# Antibody Fv variants against ferrous iron transport protein A

The target is ferrous iron transport protein A from Betaproteobacteria.

Target sequence: MAADPLHFPLPLAALDVPLRVVRLTASGNACERLAGMGLFPGCEVRLTQRQGGNLVVAVGNSRLALGRGLAQQVLVTSEPLSNSPEQS

Starting Fv, numbered sequentially along each chain: VH: QVQLQESGPGLVKPSETLSLTCTVSGFSVSDSYWHWVRQAPGKGLEWLGVILDDGYTLYNTPFTSRLTISVDTSKNQFSLKLSSVTAADTAVYYCAREDDTYFDHWGQGTLVTVSS VL: EIVLTQSPDFQSVTPKEKVTITCRASQSVVHDLHWYQQKPDQSPKLLIKHASTLESGIPSRFSGSGSGTDFTLTINSLEAEDAATYYCQQAYHGIWTFGQGTKLEIK

Structure prediction before any mutation:
Amino acid sequence: MAADPLHFPLPLAALDVPLRVVRLTASGNACERLAGMGLFPGCEVRLTQRQGGNLVVAVGNSRLALGRGLAQQVLVTSEPLSNSPEQS
Amino acid sequence: QVQLQESGPGLVKPSETLSLTCTVSGFSVSDSYWHWVRQAPGKGLEWLGVILDDGYTLYNTPFTSRLTISVDTSKNQFSLKLSSVTAADTAVYYCAREDDTYFDHWGQGTLVTVSS
Amino acid sequence: EIVLTQSPDFQSVTPKEKVTITCRASQSVVHDLHWYQQKPDQSPKLLIKHASTLESGIPSRFSGSGSGTDFTLTINSLEAEDAATYYCQQAYHGIWTFGQGTKLEIK
């Protein structure tokens, strides 16, 4: 299976949409770099800027600059969180 | 200076596999995202799929069971295979380079007719 | 899937006049909306990227505006060579779609 339509590489995401990291497809040093930046499975991210081959990603209160090659190793989803509806 | 050129048979019989190749010059196929887009005669543009530079592929939903996109880095080419074709697959097929969600370079297109 | 709906489908216009073509997305694409020109028997040519950024080598009479769901391509002083079909395009979450096209003819 080459692709899962519910999960896609981060560079393909729309801007300013809440995303969740599903997994990292990277291995070795690339995986360690991503985790060190705070990009790990389950975390929420938002792609805030795309310019040329570079992305700016919001993770919590931080903004990260990522090159396209590293970013495409971050698999994300825009699926709604599975939280139960909350009563106001 | 980046140039894309589609090649392959212009006539394909129904139920057979449509196979096209895009030859890339002036740029490495390993350094970009590569797409196939088609246009039926007198109709609009229809996106088929993309291959990323690490081999990850994503296909438009109607084509997920019939479409394969692949890359040959040694020849600086990427390819399309569309199986089980019908007359509805008659179109001009374009290869295209993506930069940041837009297509900045297009091949000249090749007409593929599906006919008995 | 995001549907892009262009208006008008067809327009016949006088040279030197201002032409406006609209593209409406079925849901927000923020500013990831691009415009192409396609002349008969030619491949598409990129005009405007990210709603408003003019591609290098494109005449300044072309401009783009909008964000979210409503986008506009403007030709401020139409030239005879601008007769073509125009398409908008978006790429929300790895699904590329095009508008149905707007054919522009010169009177």
């Amino acid at each position: 299976m080459a692709a899962d339509p519910l999960h896609f590489p981060l560079p393909l995401a729309a801007l300013d949409v809440p995303l969740r990291v599903v997994r990292l497809t990277a291995s070795g040093n690339a995986c360690e770099r991503l985790a060190g930046m705070g990009l790990f499975p389950g975390c929420e991210v938002r792609l805030t800027q795309r310019q040329g081959g570079n992305l700016v990603v919001a993770v919590g209160n931080s903004r990260l600059a990522l090159g396209r090659g590293l970013a495409q190793q971050v698999l994300v989803t825009s699926e709604p969180l599975s939280n139960s509806p909350e009563q106001s | 200076q980046v140039q894309l050129q589609e090649s392959g048979p212009g006539l394909v019989k129904p139920s057979e596999t449509l196979s096209l190749t895009c030859t890339v010059s002036g740029f490495s196929v390993s350094d970009s995202y590569w797409h196939w887009v088609r246009q039926a005669p007198g109709k609009g543009l229809e996106w088929l799929g993309v291959i990323l530079d690490d081999g990850y592929t994503l296909y438009n939903t109607p084509f997920t069971s019939r479409l394969t996109i692949s890359v040959d880095t040694s020849k600086n080419q990427f390819s399309l295979k569309l199986s089980s074709v019908t007359a509805a697959d008659t179109a001009v097929y374009y290869c295209a380079r993506e930069d940041d969600t837009y297509f900045d370079h297009w091949g000249q297109g090749t007409l593929v007719t599906v006919s008995s | 899937e995001i549907v892009l709906t262009q208006s008008p489908d067809f327009q016949s216009v006088t040279p030197k006049e201002k032409v406006t073509i609209t593209c409406r997305a079925s849901q927000s694409v923020v500013h990831d909306l691009h415009w192409y020109q396609q002349k008969p028997d030619q491949s598409p040519k990129l005009l405007i990227k990210h709603a408003s950024t003019l591609e290098s080598g494109i005449p300044s009479r072309f401009s783009g505006s909008g964000s979210g769901t409503d986008f506009t391509l403007t030709i401020n002083s139409l030239e005879a060579e601008d007769a073509a079909t125009y398409y908008c395009q978006q790429a929300y979450h790895g699904i590329w779609t095009f508008g149905q096209g707007t054919k522009l003819e010169i009177k």

All structures and changes in binding described here are computed predictions rather than measurements.

## Heavy CDR-H2 and light CDR-L1

Once heavy D53R is introduced in the first trial, the predicted interaction with the target weakens. The original CDR-H2 aspartate forms a salt bridge with target R68 and a hydrogen bond with target Q72, both helical residues. The variant cannot be placed reliably, but setting one arginine opposite another plausibly turns attraction into repulsion. The starting design is retained.

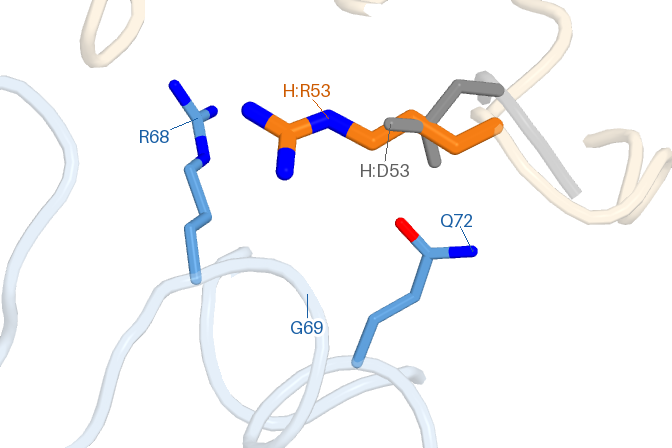
Heavy D53R is shown near target R68, G69 and Q72, with the old side chain in gray, the new one in orange and target residues in blue. Only one of the repeated predictions is pictured each time, with dashes for its possible hydrogen bonds; the text follows the consensus of the predictions, so the two can differ.

With light H31Y, the modelled association seems to improve. The CDR-L1 histidine only grazes target L15, whereas tyrosine rests against it and hydrogen bonds to the backbone of target R50. A larger ring tipped with a hydroxyl appears well suited to bridging a nonpolar side chain and a polar backbone. Light V30 and light D32 also gain packing against target D16 and R50, respectively, although heavy D100 loses its salt bridge to that arginine. This variant becomes the best design so far.

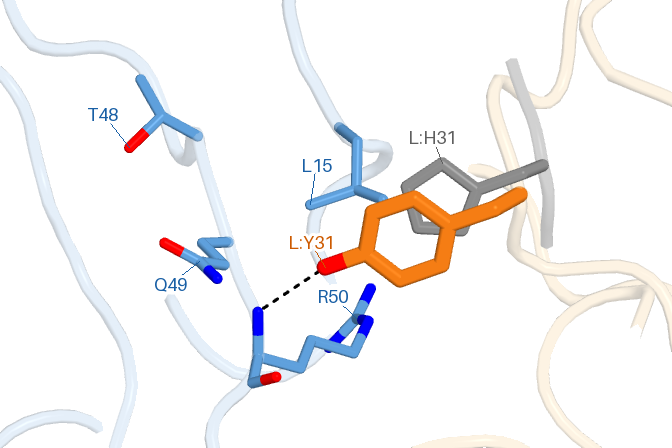
Light H31Y is shown with target L15, T48, Q49 and R50.

With light V30G, affinity is expected to decrease. Valine lies against the target loop residues L15 and D16, while glycine makes no lasting contact, and neighbouring light Y31 also loses its packing on target L15. Valine may therefore both supply nonpolar surface and steady CDR-L1. Heavy-chain contacts rearrange without making up the difference, and the edit is dropped.

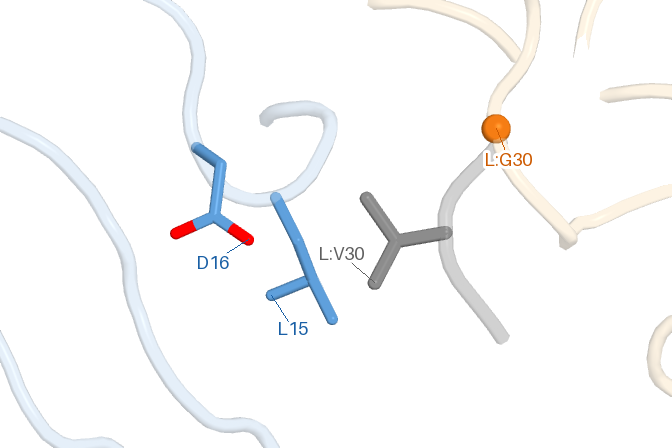
Light V30G is shown beside target L15 and D16.

## Light CDR-L3 and the surrounding loops

With light H93K, computed affinity falls sharply. The CDR-L3 histidine nestles among target F8, A13, A14 and V17, hydrogen bonds to the backbone of target A14, and pairs its own backbone with that of target L12. No dependable binding geometry emerges for the variant. A flexible, charged lysine is probably a poor substitute for a compact ring in these largely nonpolar surroundings.

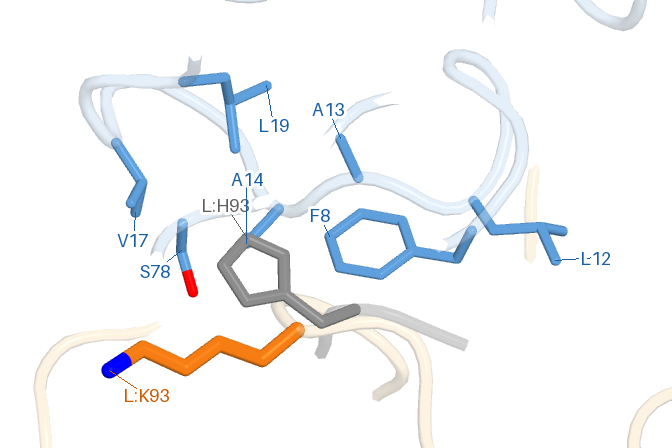
Light H93K is overlaid on the earlier design's pose, near target F8, L12, A13, A14 and V17.

Once heavy S32W and light V30E are introduced together, the predicted interaction weakens greatly. Beforehand, the CDR-H1 serine only brushes target R68, and the valine contacts target L15 and D16. The new arrangement is uncertain. Tryptophan may crowd the target helix, and glutamate may be repelled by target D16, but the trial cannot separate these effects.

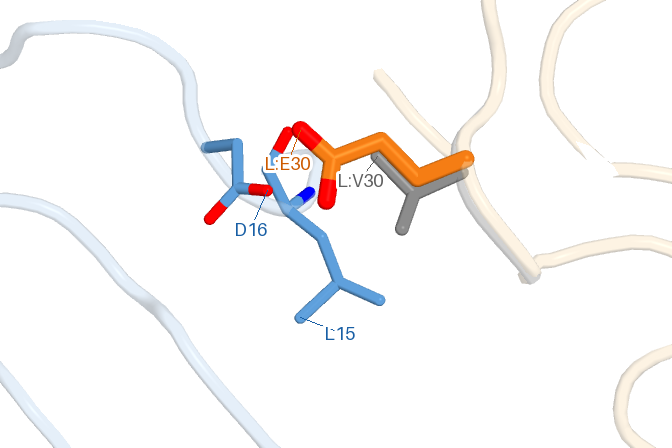
Light V30E is overlaid on the earlier design's pose, beside target L15 and D16.

With light H93T, the modelled association seems to deteriorate. Threonine keeps contact with target F8 and finds a hydrogen bond to target D4, but gives up the packing against target A13, A14 and V17 and the hydrogen bonds to the target backbone. The small polar side chain apparently fits, yet replaces only part of what histidine provides.

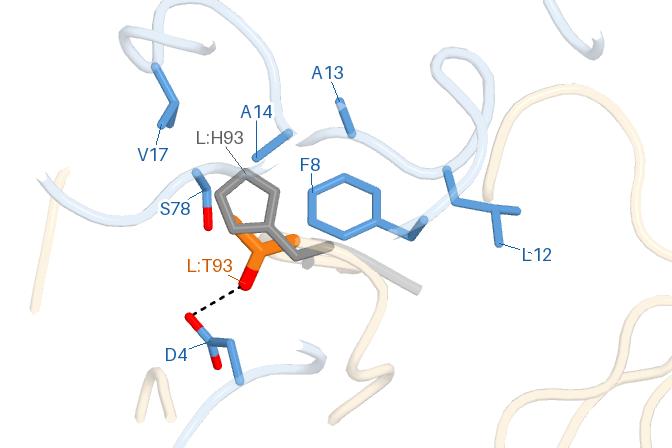
Light H93T is shown among target D4, F8, L12, A13, A14 and V17.

In the case of heavy L52N, affinity is expected to decrease substantially. The CDR-H2 leucine sits against target P9, and the asparagine variant has no well-defined placement. Because the two side chains are broadly similar in size, the likely cost is polarity: an amide gains little from facing a proline's hydrocarbon ring.

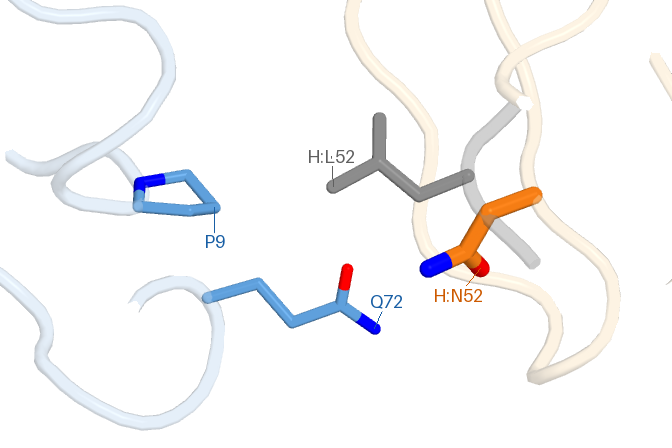
Heavy L52N is superimposed on the earlier design's pose, with target P9 and Q72.

With heavy D31E and light H93N, computed affinity falls steeply. The CDR-H1 aspartate has only marginal contact with target R68 in the best design so far, whereas the histidine is closely engaged with target F8 and the stretch around A14. The variant yields no trustworthy complex. The earlier contacts cast more suspicion on the light-chain edit, although this pair alone cannot assign responsibility.

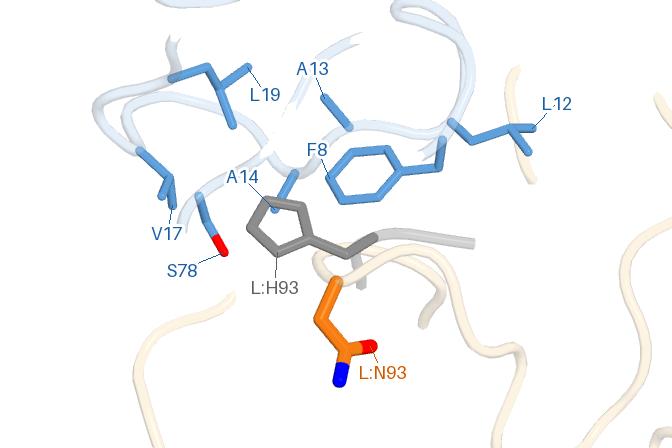
Light H93N is superimposed on the earlier design's pose, among target F8, L12, A13, A14 and V17.

Once light V30S is introduced, the predicted interaction weakens markedly. Serine scarcely reaches target L15 and D16, which valine contacts closely. Light Y31 loses its hydrogen bond to target R50, light D32 its packing on that residue, and light H93 its backbone pairing with target L12. A small polar residue here seems to loosen the wider light-chain interface, though why serine disturbs these contacts when glycine does not is unclear.

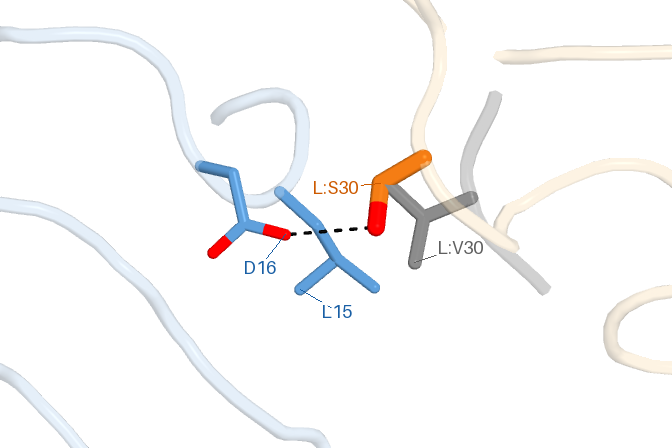
Light V30S is shown next to target L15 and D16.

With light H93N alone, the modelled association seems to deteriorate severely, and the binder again lacks a reliable placement. This edit is thus sufficient for a large predicted loss, while the effect of heavy D31E remains unknown. Asparagine can mimic some of histidine's hydrogen bonding, so the result suggests that the ring's fit against target F8, A13, A14 and V17 also matters.

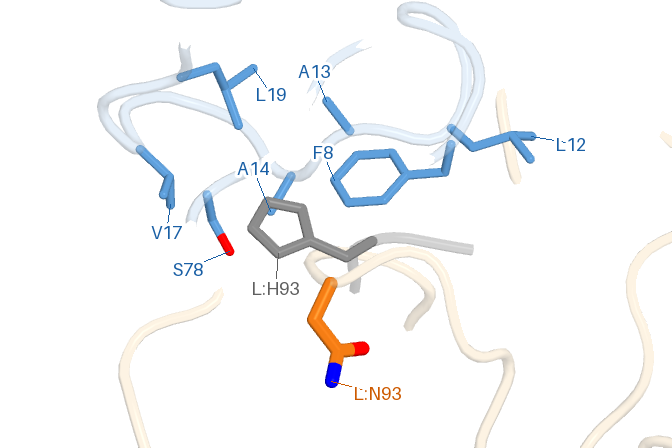
Light H93N is laid onto the earlier design's pose, near target F8, A13, A14, V17 and S78.

With light H93L, affinity is expected to decrease greatly. Leucine offers nonpolar bulk for the same site, but its branched side chain is neither flat nor able to hydrogen bond, and its contacts cannot be assigned with confidence. Hydrophobicity alone appears insufficient. The best design so far still carries only light H31Y.

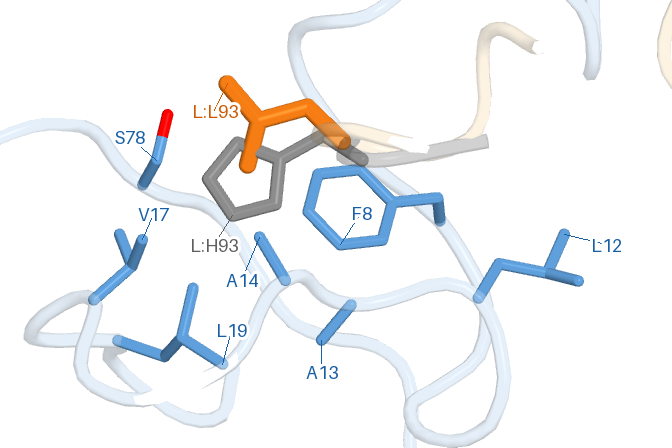
Light H93L is laid onto the earlier design's pose, near target F8, L12, A14, V17 and L19.

## Contacts around target Q72, R50 and L12

With heavy D53N, computed affinity rises. In the best design so far, the aspartate hydrogen bonds to target Q72 but no longer forms the starting design's salt bridge with target R68. Asparagine keeps that hydrogen bond, so the contacts do not explain the gain. A neutral amide may be easier to bury than an unpaired charge, while avoiding the repulsion suspected for arginine. The edit is carried forward.

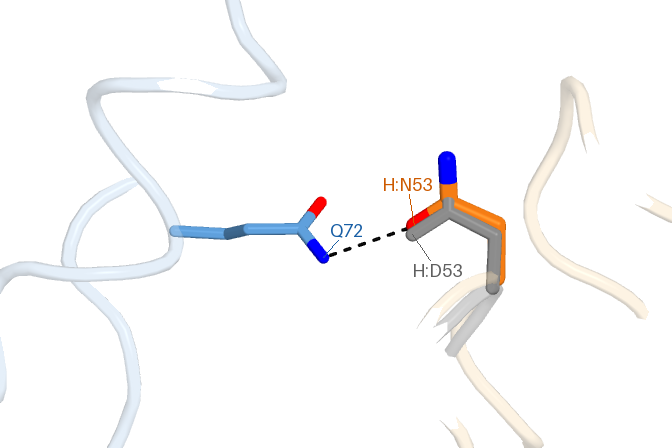
Heavy D53N is shown with target Q72.

Once heavy D54S and light D32Y are introduced, the predicted interaction weakens sharply. The heavy CDR-H2 aspartate hydrogen bonds to target Q72, while the light CDR-L1 aspartate lies against target L15 and R50 and forms a salt bridge with the latter. The variant's orientation is unresolved. Serine may be too short, and tyrosine replaces a complementary charge with bulk, so either edit or both could be responsible.

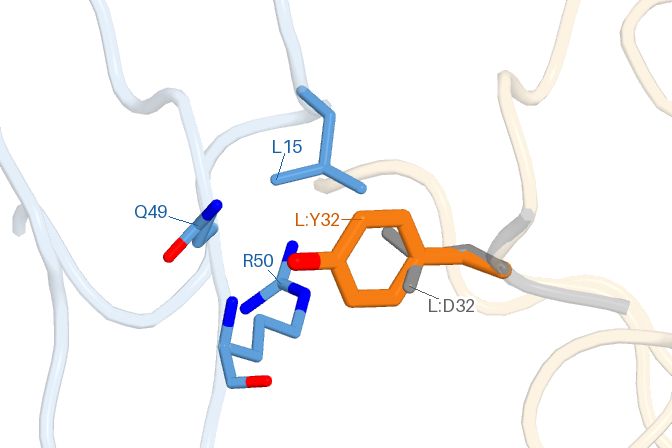
Light D32Y is overlaid on the earlier design's pose, beside target L15, Q49 and R50.

With heavy Y33D and light Y31T, the modelled association seems to deteriorate greatly. The heavy CDR-H1 tyrosine packs against target L12 and R68 and hydrogen bonds to target Q72, whereas aspartate offers only a salt bridge to target R68. Threonine loses the light-chain tyrosine's hold on target L15 and R50. The binder shifts, and light V30 loses its packing too. The new charge pair apparently cannot offset the loss of both rings, although their separate contributions are unknown.

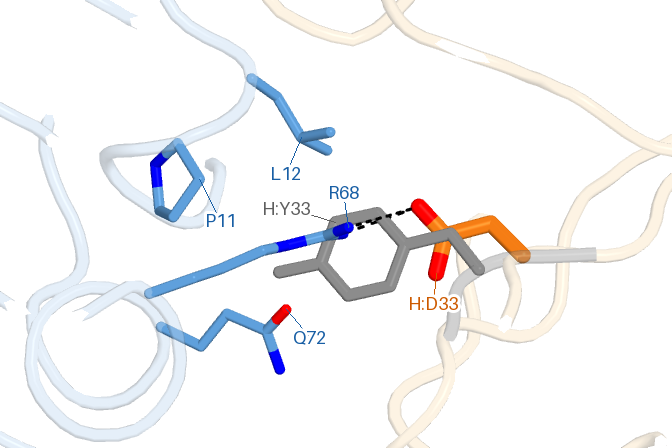
Heavy Y33D is shown with target P11, L12, R68 and Q72.

When light H93K is tried again, now alongside the retained heavy N53, affinity is expected to decrease steeply. Histidine makes its familiar contacts here and also reaches target S78, while the lysine variant once more has no credible placement. The change in CDR-H2 does not appear to relax the demands of this site.

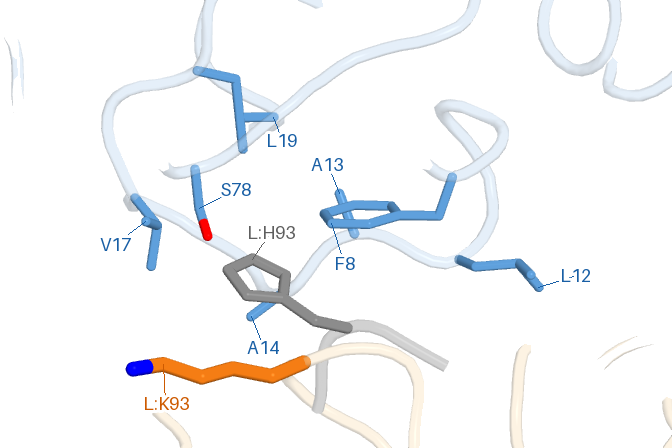
Light H93K is superimposed on the earlier design's pose, among target F8, A13, A14, V17 and S78.

With heavy D99A and light A91L, computed affinity rises. In CDR-H3, an aspartate that hardly meets target R68 gives way to an alanine that hydrogen bonds to it through the backbone. In CDR-L3, an alanine without steady contact becomes a leucine that reaches target L12, plausibly filling nonpolar space. Heavy L58 and light I95 also gain contact with target P5, and light E1 makes a backbone hydrogen bond to target D4, while heavy Y56 loses its bond to the backbone of target H7. Neither edit can be credited alone, and both are kept.

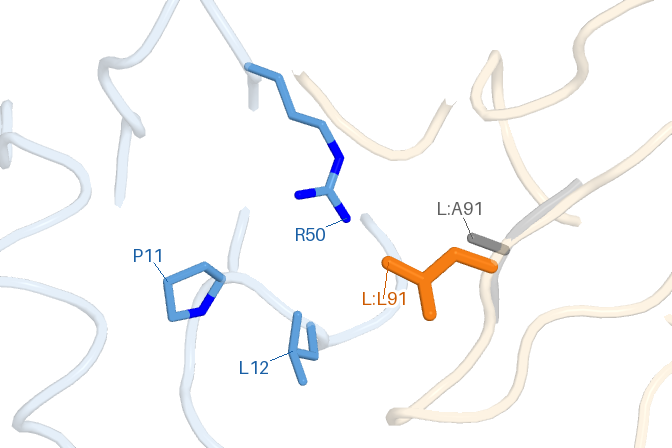
Light A91L is shown near target P11, L12 and R50.

## The interface as a whole

The best design overall combines heavy D53N and D99A with light H31Y and A91L. It is predicted to bind far better than the starting design, and its interface is modelled with confidence.

Final sequence: VH: QVQLQESGPGLVKPSETLSLTCTVSGFSVSDSYWHWVRQAPGKGLEWLGVILNDGYTLYNTPFTSRLTISVDTSKNQFSLKLSSVTAADTAVYYCAREADTYFDHWGQGTLVTVSS VL: EIVLTQSPDFQSVTPKEKVTITCRASQSVVYDLHWYQQKPDQSPKLLIKHASTLESGIPSRFSGSGSGTDFTLTINSLEAEDAATYYCQQLYHGIWTFGQGTKLEIK

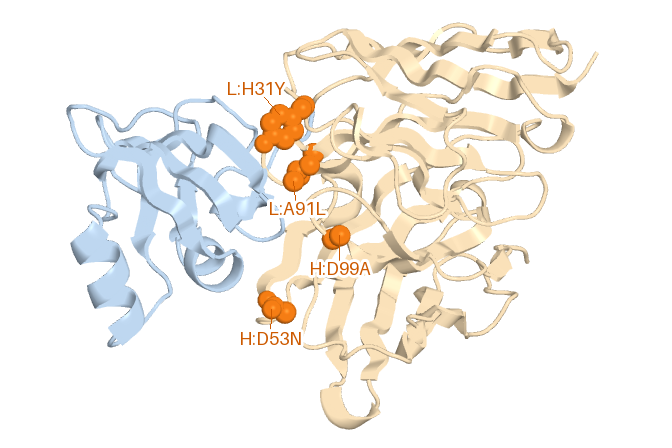
The final complex is shown with the target in pale blue, the binder in pale orange and side chains that differ from the start as orange spheres.

On the light chain, the predictions favor close nonpolar packing along target L12 to V17, secured by hydrogen bonds to the target backbone. Histidine is preferred at light 93 over lysine, asparagine, leucine and, by a smaller margin, threonine. Valine suits light 30 and tyrosine light 31, both against target L15. Light W96 and light L91 cover target L12, and light D32 complements target R50, although the evidence for light 91 and 32 comes from paired edits and light 96 is untested.

On the heavy chain, the predictions favor leucine at 52 against target P9 and a neutral amide at 53 beside target Q72. Paired edits are consistent with keeping heavy Y33 and D54 against the target helix, and with alanine at heavy 99. The changes to avoid are a positive charge facing target R68, glycine or serine at light 30, a polar amide at heavy 52, and loss of the light H93 ring. Salt bridges alone are a poor guide: the one between heavy D100 and target R50 disappears in an improved variant and returns in several poorer ones. Predicted binding appears to depend more on well-fitted side chains that preserve the surrounding hydrogen bonds.